Mutating a nanobody against Flavobacterium immunity protein 27

The target is immunity protein 27 of a polymorphic toxin system from Flavobacterium.

Target sequence: MKFNIELKSDENLLIGSWKMDGGKVVVDEVCERIEKLKDNYLKKVTVDKSGWEILYQDPKDKRYWLLFYSNSEYHGGSAPTLKMITQTEVTEKFGLLK

Starting nanobody, numbered sequentially along the chain: QVQLVESGGGLVQAGGSLTLSCVASGRTSSIISMGWFRQAPGKEREFVAAIMWSGDSTNYADSVKGRFTISRDDAKNTVYLQMNSLKPEETAVYYCAASRYPFSPGGIELVNYWGQGTQVTVSS

Structure prediction before any mutation:
């Protein structure tokens, strides 16, 4: 199995999940891909006041990606979701950039 | 590769206060949250408090709410746990923890990095 370390032009949503393996909570392959993308490919732009929503930008096609976590209080925290968002949504959530 | 180094543990009288520190080093950009767990002799390691690495959101175990405060100094990559009104049952080894995911009560399985621990002893 190989990790895709870039985002395809037709991708707009990656939903990570927790799974049980032998009685342990483990991350799924989407969580692992999100980690690789945020650590090695995407450029961090800003974060909201709470720290629960983080804005990234794809350095190649300049699309914006929102990293957020749902259901923060259960089973060791929420699984990550990485969602492409528009410039209008960036402005609504984070205000004017630069 | 993140390293966590705790300090500030020691002996304190019941009702007293103590501040723990945890310095993070290495690839800290991968961290989403940091926090504290504790383990009393013969008991399971339990969640105490967490803070988002880049934001203001905090979370506490019910048993410490109102007495403990977690905070962060971004310039020093350091997280603090201010413990007030300490009780003898809070005698434990306190562990700094960091995760690539948000912490919550019972979330020990998603901890990616642990410190070596610092002993807190609360005398009656």
């Amino acid at each position: 199995m190989k990790f895709n370390i870039e985002l395809k032009s037709d991708e707009n949503l990656l939903i990570g999940s927790w799974k049980m393996d032998g009685g342990k909570v483990v991350v799924d392959e989407v969580c692992e891909r999100i980690e690789k993308l945020k650590d090695n490919y995407l450029k961090k732009v800003t974060v909201d006041k709470s720290g629960w929503e983080i804005l990234y930008q794809d350095p190649k096609d300049k699309r914006y990606w929102l990293l957020f976590y749902s259901n923060s209080e259960y089973h060791g925290g929420s699984a990550p979701t990485l969602k492409m968002i528009t410039q209008t949504e960036v402005t609504e959530k984070f205000g004017l950039l630069k | 590769q993140v390293q966590l180094v705790e300090s500030g543990g020691g002996l304190v009288q019941a009702g007293g206060s103590l501040t723990l520190s945890c310095v993070a080093s290495g690839r800290t950009s991968s961290i989403i949250s940091m926090g504290w767990f504790r383990q009393a002799p013969g008991k399971e390691r339990e969640f105490v408090a967490a803070i988002m690495w880049s934001g203001d959101s905090t979370n506490y175990a019910d048993s410490v709410k109102g007495r403990f405060t977690i905070s962060r100094d971004d310039a020093k990559n350091t997280v603090y746990l201010q413990m007030n009104s300490l009780k003898p049952e809070e005698t434990a080894v306190y562990y700094c923890a960091a995760s690539r995911y948000p912490f919550s009560p019972g979330g020990i399985e998603l901890v990616n990095y642990w410190g070596q621990g610092t002993q807190v002893t609360v005398s009656s």

All structures and changes in binding here are predictions, with nothing measured at the bench.

The first candidate is G106D, at a CDR3 glycine with no steady contact to the target. The complex with this mutant is likely no different in strength from the starting one. Asp106 only grazes target Gly76, probably too little contact to matter, so the starting design remains the running best.

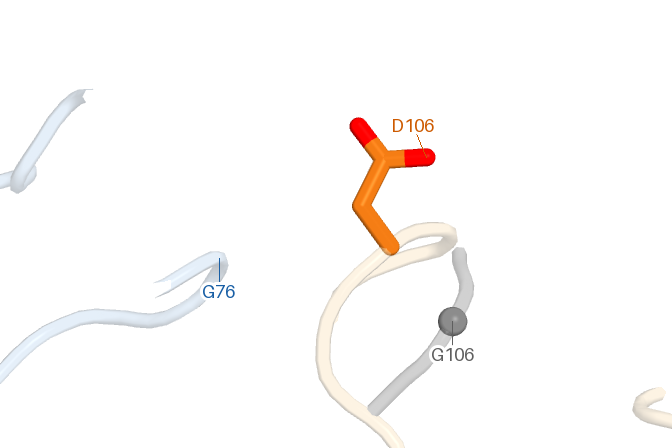
G106D beside target Gly76, with the old side chain in gray, the new one in orange and target residues in blue. Here and below, any dashes link polar atoms that lie close in one sampled model; a bond that most other predictions lack is treated as absent in the text.

Next is E109D, which shortens a CDR3 glutamate resting against Val25 in a target strand. This is predicted to make the nanobody bind better. Asp109 packs against target Lys24 as well as Val25 and hydrogen bonds to the Val25 backbone, while binder Leu110 also reaches Val25. The charge is unchanged, so the likely benefit is that the shorter side chain puts its carboxylate where the strand backbone can meet it. E109D joins the running best.

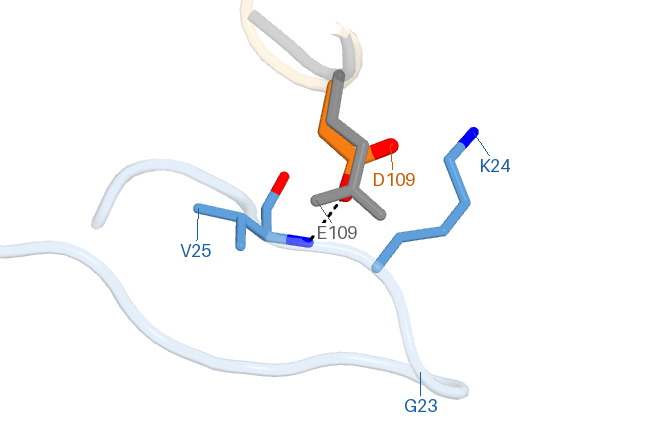
E109D with target Gly23, Lys24 and Val25.

D56F/D109I/L110F changes CDR2 and CDR3 together. Binder Asp56 has a salt bridge and a backbone hydrogen bond with target Lys49, Asp109 holds the Val25 strand, and Leu110 lies against target Trp18 and Val25. If we introduce all three, we expect much looser binding. No reliable pose emerges, so there are no new contacts to read. Trading two interacting carboxylates for hydrophobic groups is a plausible cause, but no single mutation can be blamed.

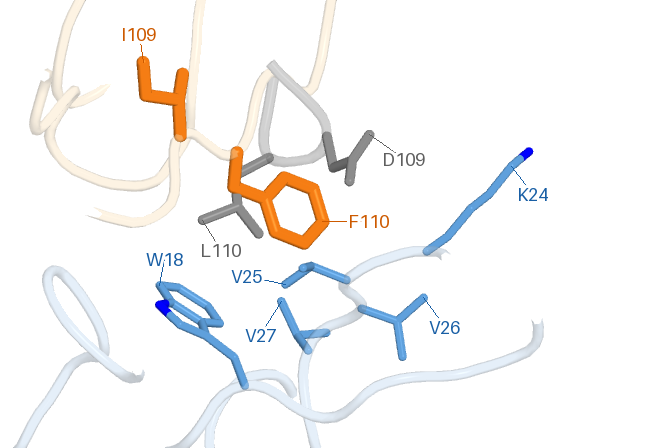
L110F and D109I with target Trp18 and Lys24 through Val27.

G106D comes up again, now alongside Asp109, with the glycine still making no steady contact. Flagging this one as probably indistinguishable from the running best. The aspartate packs against His75 in a target loop, apparently for no net gain, and is not kept.

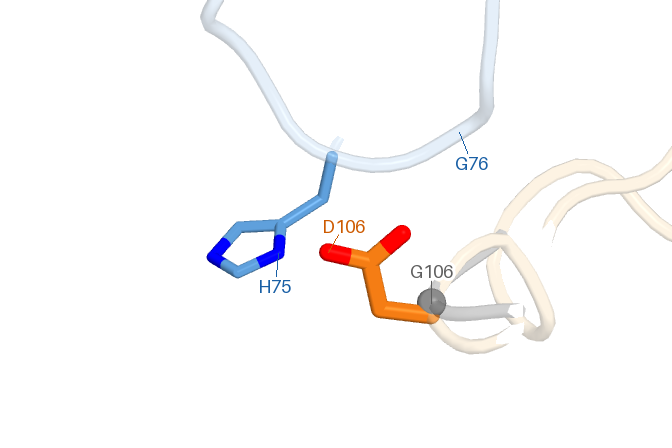
G106D with target His75 and Gly76.

Y101R replaces a CDR3 tyrosine that packs against target Trp18, Val27, Glu35 and Pro80 and hydrogen bonds to Glu35. Checked in silico, it looks like a major downgrade, and the model cannot place the nanobody with confidence. Arginine could in principle pair with Glu35, but much of this patch is hydrophobic. A flexible, charged side chain is probably a poor substitute for a flat ring that covers the patch and offers a hydroxyl too.

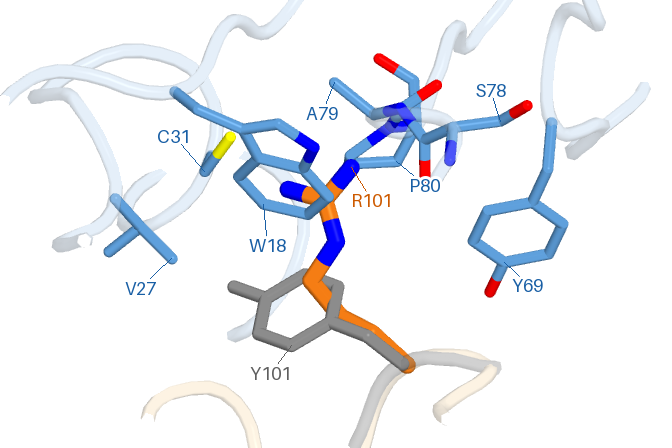
Y101R laid onto the earlier design's pose, with target residues including Trp18, Val27, Tyr69 and Pro80.

I32L swaps isomers in CDR1, where the isoleucine touches target Lys38 and Tyr69. The resulting complex is likely about as tight as with the running best. Leu32 keeps Tyr69 and loses Lys38. Elsewhere, binder Asp56 gains a backbone hydrogen bond with target Ser50, and binder Ser57 and Pro102 pack against target Trp52 and Trp18, respectively. These shifts may simply balance out. Ile32 stays.

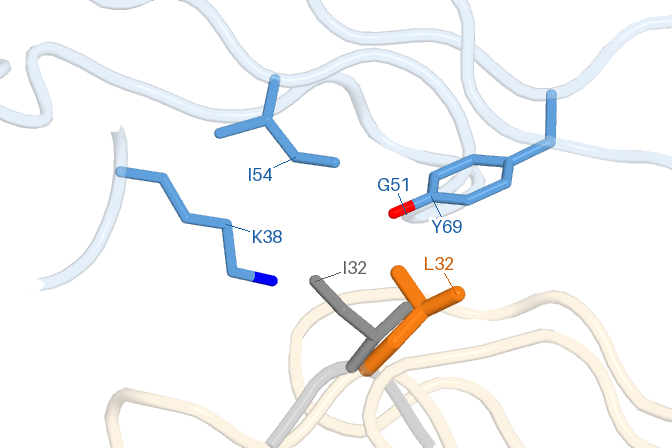
I32L with target Lys38, Gly51, Ile54 and Tyr69.

I32Y/D56S/S57G alters that same isoleucine and two CDR2 residues. Binder Asp56 pairs with target Lys49, while Ser57 hydrogen bonds to target Trp52 and, backbone to backbone, to Ser50. The combination is predicted to bind far worse, and it yields no trustworthy pose. Serine cannot form the salt bridge, glycine has no hydroxyl and makes the loop floppier, and tyrosine may crowd position 32. Any of these could contribute.

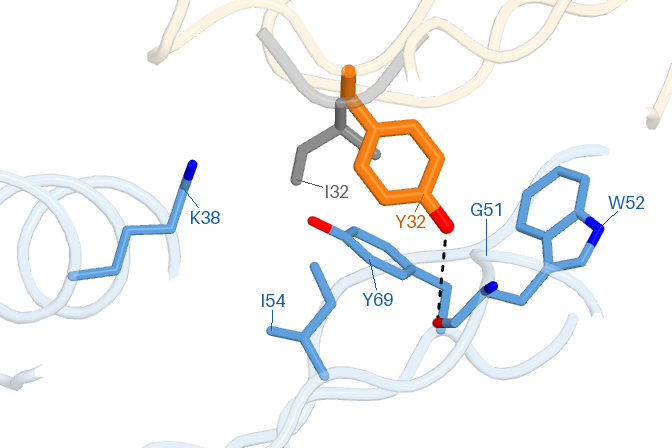
I32Y with target Lys38, Gly51, Trp52, Ile54 and Tyr69.

S54I changes a CDR2 serine that hydrogen bonds to target Lys44 and packs against Val47, both strand residues. With this mutation, we expect binding to loosen a great deal. Ile54 still meets Val47, but the Lys44 bond is gone. Binder Ile32 also leaves target Lys38, and binder Ser57 gains packing on target Trp52. The lost hydrogen bond is the likeliest culprit, since isoleucine offers the lysine no polar partner.

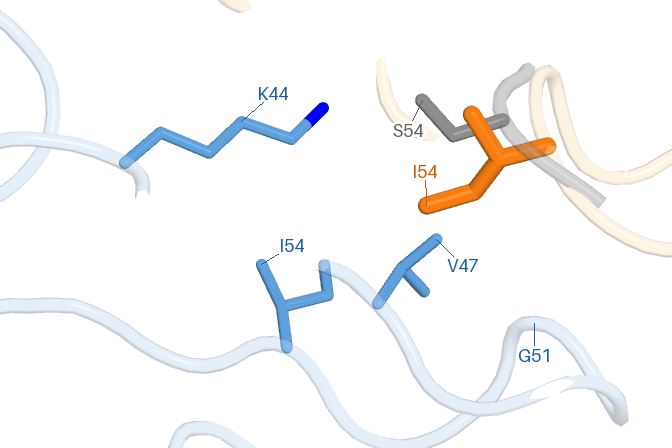
Binder S54I with target Lys44, Val47, Gly51 and Ile54.

Y101H/D109L/L110M stays within CDR3. Binder Tyr101 covers the patch around target Trp18 and bonds to Glu35, Asp109 bonds to the Val25 backbone, and Leu110 touches Trp18 and Val25. Flagging this candidate as probably far looser than the running best. Its pose is too uncertain to interpret. Histidine presumably covers less surface than tyrosine, and a leucine side chain cannot hydrogen bond, though the individual effects cannot be separated.

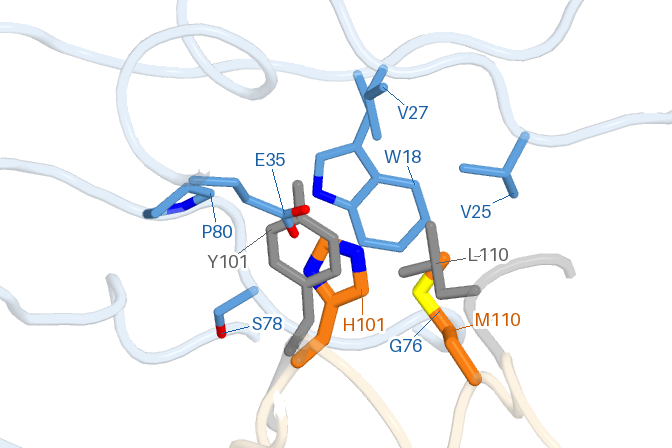
Y101H and L110M with target residues including Trp18, Val25, Val27, Glu35 and Pro80.

S30T adds a methyl group to a CDR1 serine that makes a backbone hydrogen bond with Lys38 in a target helix. In silico, this looks like an upgrade. Thr30 keeps that bond and also packs against target Asp39, so the extra bulk probably fills a little space beside the helix without disturbing the existing fit. S30T is carried forward with E109D.

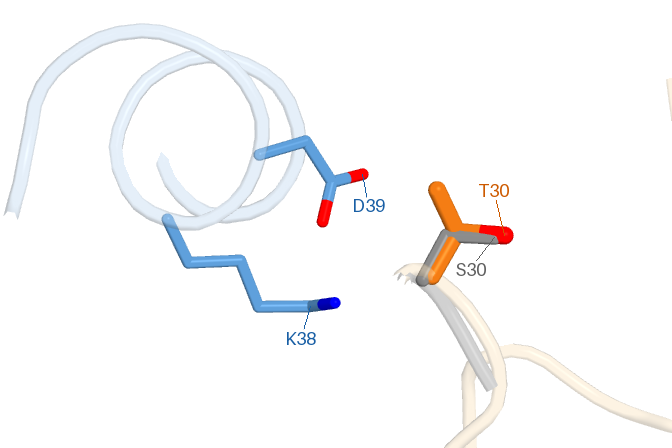
S30T with target Lys38 and Asp39.

In T30S/S54R/S104G, the binder residues replaced are Thr30 (against target Lys38 and Asp39), Ser54 (against Lys44 and Val47) and CDR3 Ser104 (against Gly76). The complex is likely looser than with the running best. Ser30 loses Asp39, Arg54 merely skims Lys44, Val47, Asp48 and Gly51, and Gly104 only brushes His75 and Gly76. Binder Arg100 gains packing on target Glu35, but the Ile32 contact with Lys38 and the Leu110 contact with Val25 disappear. Undoing S30T probably costs something, and so may putting a positive charge beside Lys44 in place of a hydrogen bond.

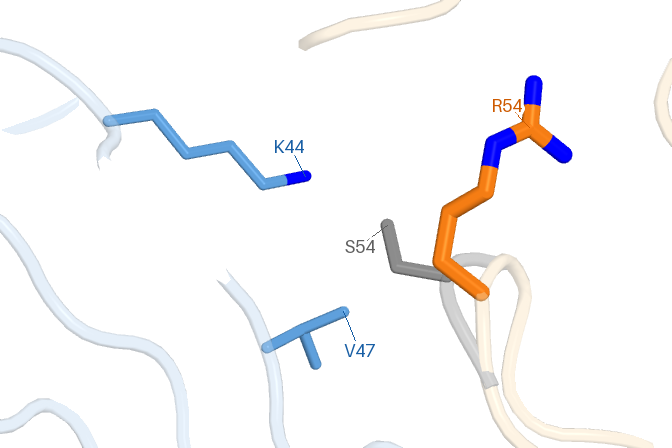
S54R with target Lys44 and Val47.

G106D is now tested with Thr30 present, and Gly106 again has no steady partner. The prediction is that it binds the target no differently. Asp106 makes only glancing contact with target Gly76, which suggests a tolerant spot at the edge of the interface. The running best is unchanged.

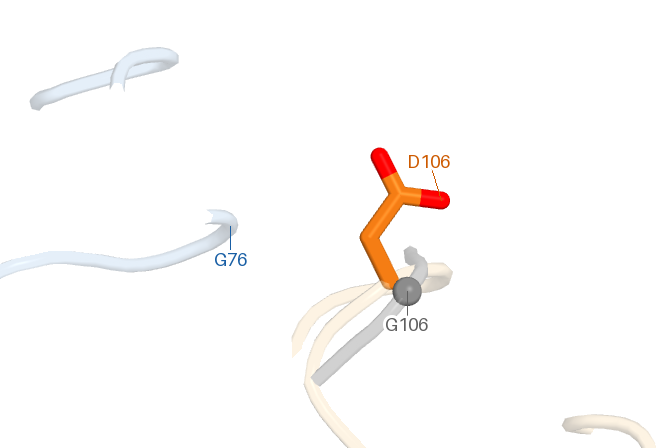
G106D near target Gly76.

S57R replaces the CDR2 serine that packs against target Ser50 and Trp52, hydrogen bonding to the backbone of the former and to the latter as well. If we introduce it, we expect much looser binding. Arg57 still touches both residues but bonds to neither. Because even the backbone bond goes, the long side chain probably pushes CDR2 out of its close fit with this target loop.

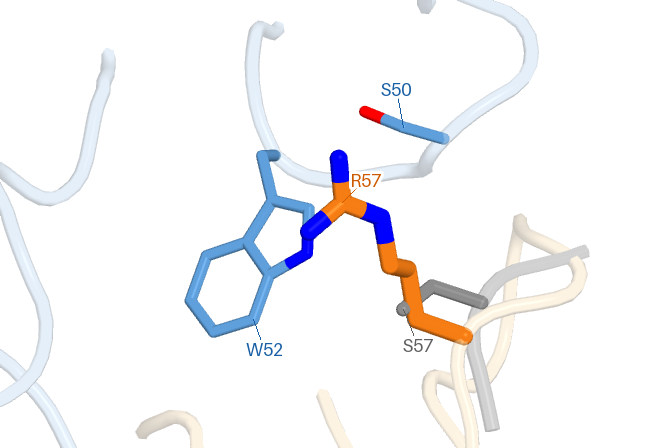
S57R with target Ser50 and Trp52.

M52Y puts a ring where a CDR2 methionine lies against target Gly51 and Trp52. Flagging it as probably much looser than the running best. Tyr52 keeps Trp52 but loses Gly51. Binder Ser54 trades its hydrogen bond with target Lys44 for one to the Gly51 backbone, and binder Thr30 and Ile32 lose their packing on target Asp39 and Lys38. The spread of these changes suggests that a rigid ring shifts the nanobody where flexible methionine could mould itself to the loop.

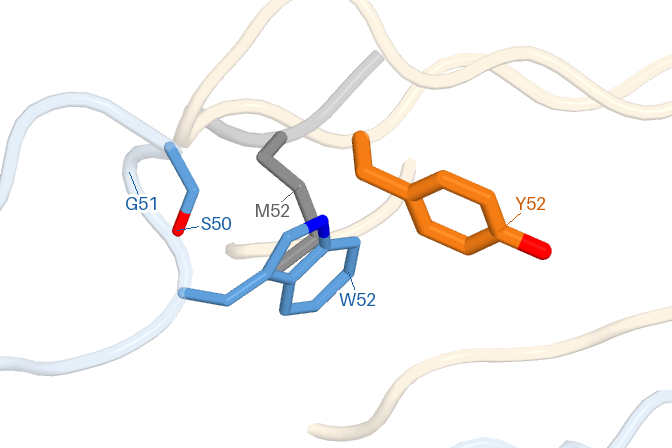
M52Y with target Ser50, Gly51 and Trp52.

S54H/G106D/G107Y changes the serine that meets target Lys44 and Val47, plus two CDR3 glycines with no steady contacts. Checked in silico, the set looks like an upgrade. His54 keeps both the Lys44 hydrogen bond and the Val47 packing, Asp106 rests against target Val25 and His75, and Tyr107 finds no steady partner. Binder Phe103 gains contact with target Trp52, while Ile32 loses Tyr69 and Leu110 loses Val25.

Unlike isoleucine or arginine, neutral histidine can accept a hydrogen bond from lysine through its side chain, which may explain why it fits. Replacing two glycines might also stiffen CDR3. G106D alone makes no predicted difference and the other two are never tested singly, so the credit goes to the set, and all three enter the running best.

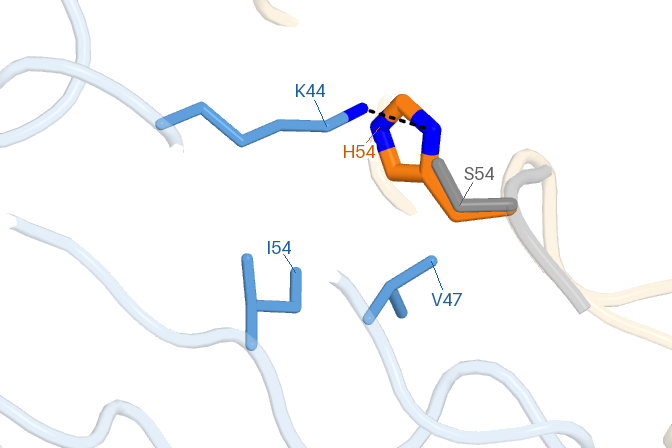
Binder S54H with target Lys44, Val47 and Ile54.

R100F/F103V/L110G changes three CDR3 residues. Binder Arg100 forms a salt bridge with target Glu35, Phe103 lies against Trp52, and Leu110 against Trp18. The complex is likely far looser than with the running best, and no dependable pose is found. Removing the charge pair while shrinking the side chains on both tryptophans could account for this, though their shares are unknown. The set is dropped.

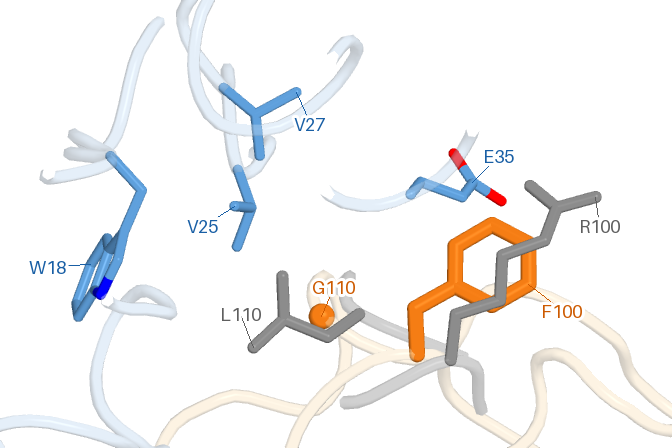
R100F and L110G with target Trp18, Val25, Val27 and Glu35.

The overall best design carries S30T/S54H/G106D/G107Y/E109D. It is predicted to bind far better than the starting nanobody, with a confidently modelled interface.

Its sequence: QVQLVESGGGLVQAGGSLTLSCVASGRTSTIISMGWFRQAPGKEREFVAAIMWHGDSTNYADSVKGRFTISRDDAKNTVYLQMNSLKPEETAVYYCAASRYPFSPDYIDLVNYWGQGTQVTVSS

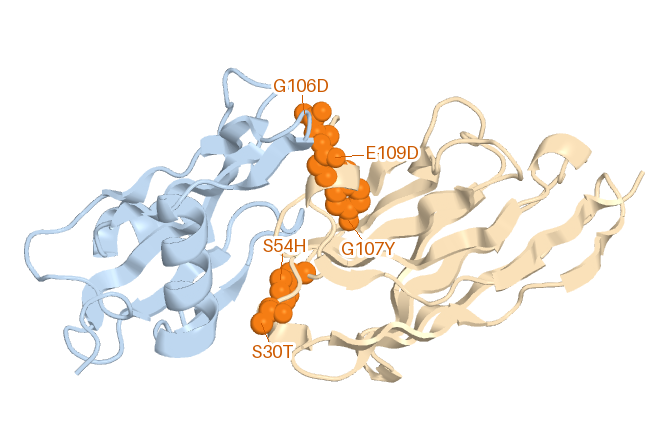
The whole final complex, with the target in pale blue, the binder in pale orange and side chains that differ from the start as orange spheres.

So what does this target want? In CDR3, the predictions favor tyrosine at binder position 101, covering target Trp18, Val27 and Pro80 while bonding to Glu35, and aspartate over glutamate at 109 to meet the Val25 backbone. Binder Arg100 pairs with Glu35, and hydrophobic Pro102, Phe103 and Leu110 cover the target's Tyr69, Trp52 and Trp18. These look worth keeping, although none is mutated on its own. Position 106 accepts glycine or aspartate.

In CDR2, the predictions favor flexible methionine at 52, a hydrogen bond acceptor such as serine or histidine at 54 for target Lys44, and a small serine at 57 against target Ser50 and Trp52. Asp56 supplies a salt bridge to target Lys49, though its value is not isolated. In CDR1, they favor threonine at 30 against the target helix and accept isoleucine or leucine at 32, while Arg27 hydrogen bonds to target Asp39 and Asn40 in both the starting and final designs.

The predictions argue against arginine at 57 or 101, tyrosine at 52, isoleucine and possibly arginine at 54, and combinations that strip away several established contacts at once. They favor mutations that preserve the existing hydrogen bonds and salt bridges while adding a little contact around them.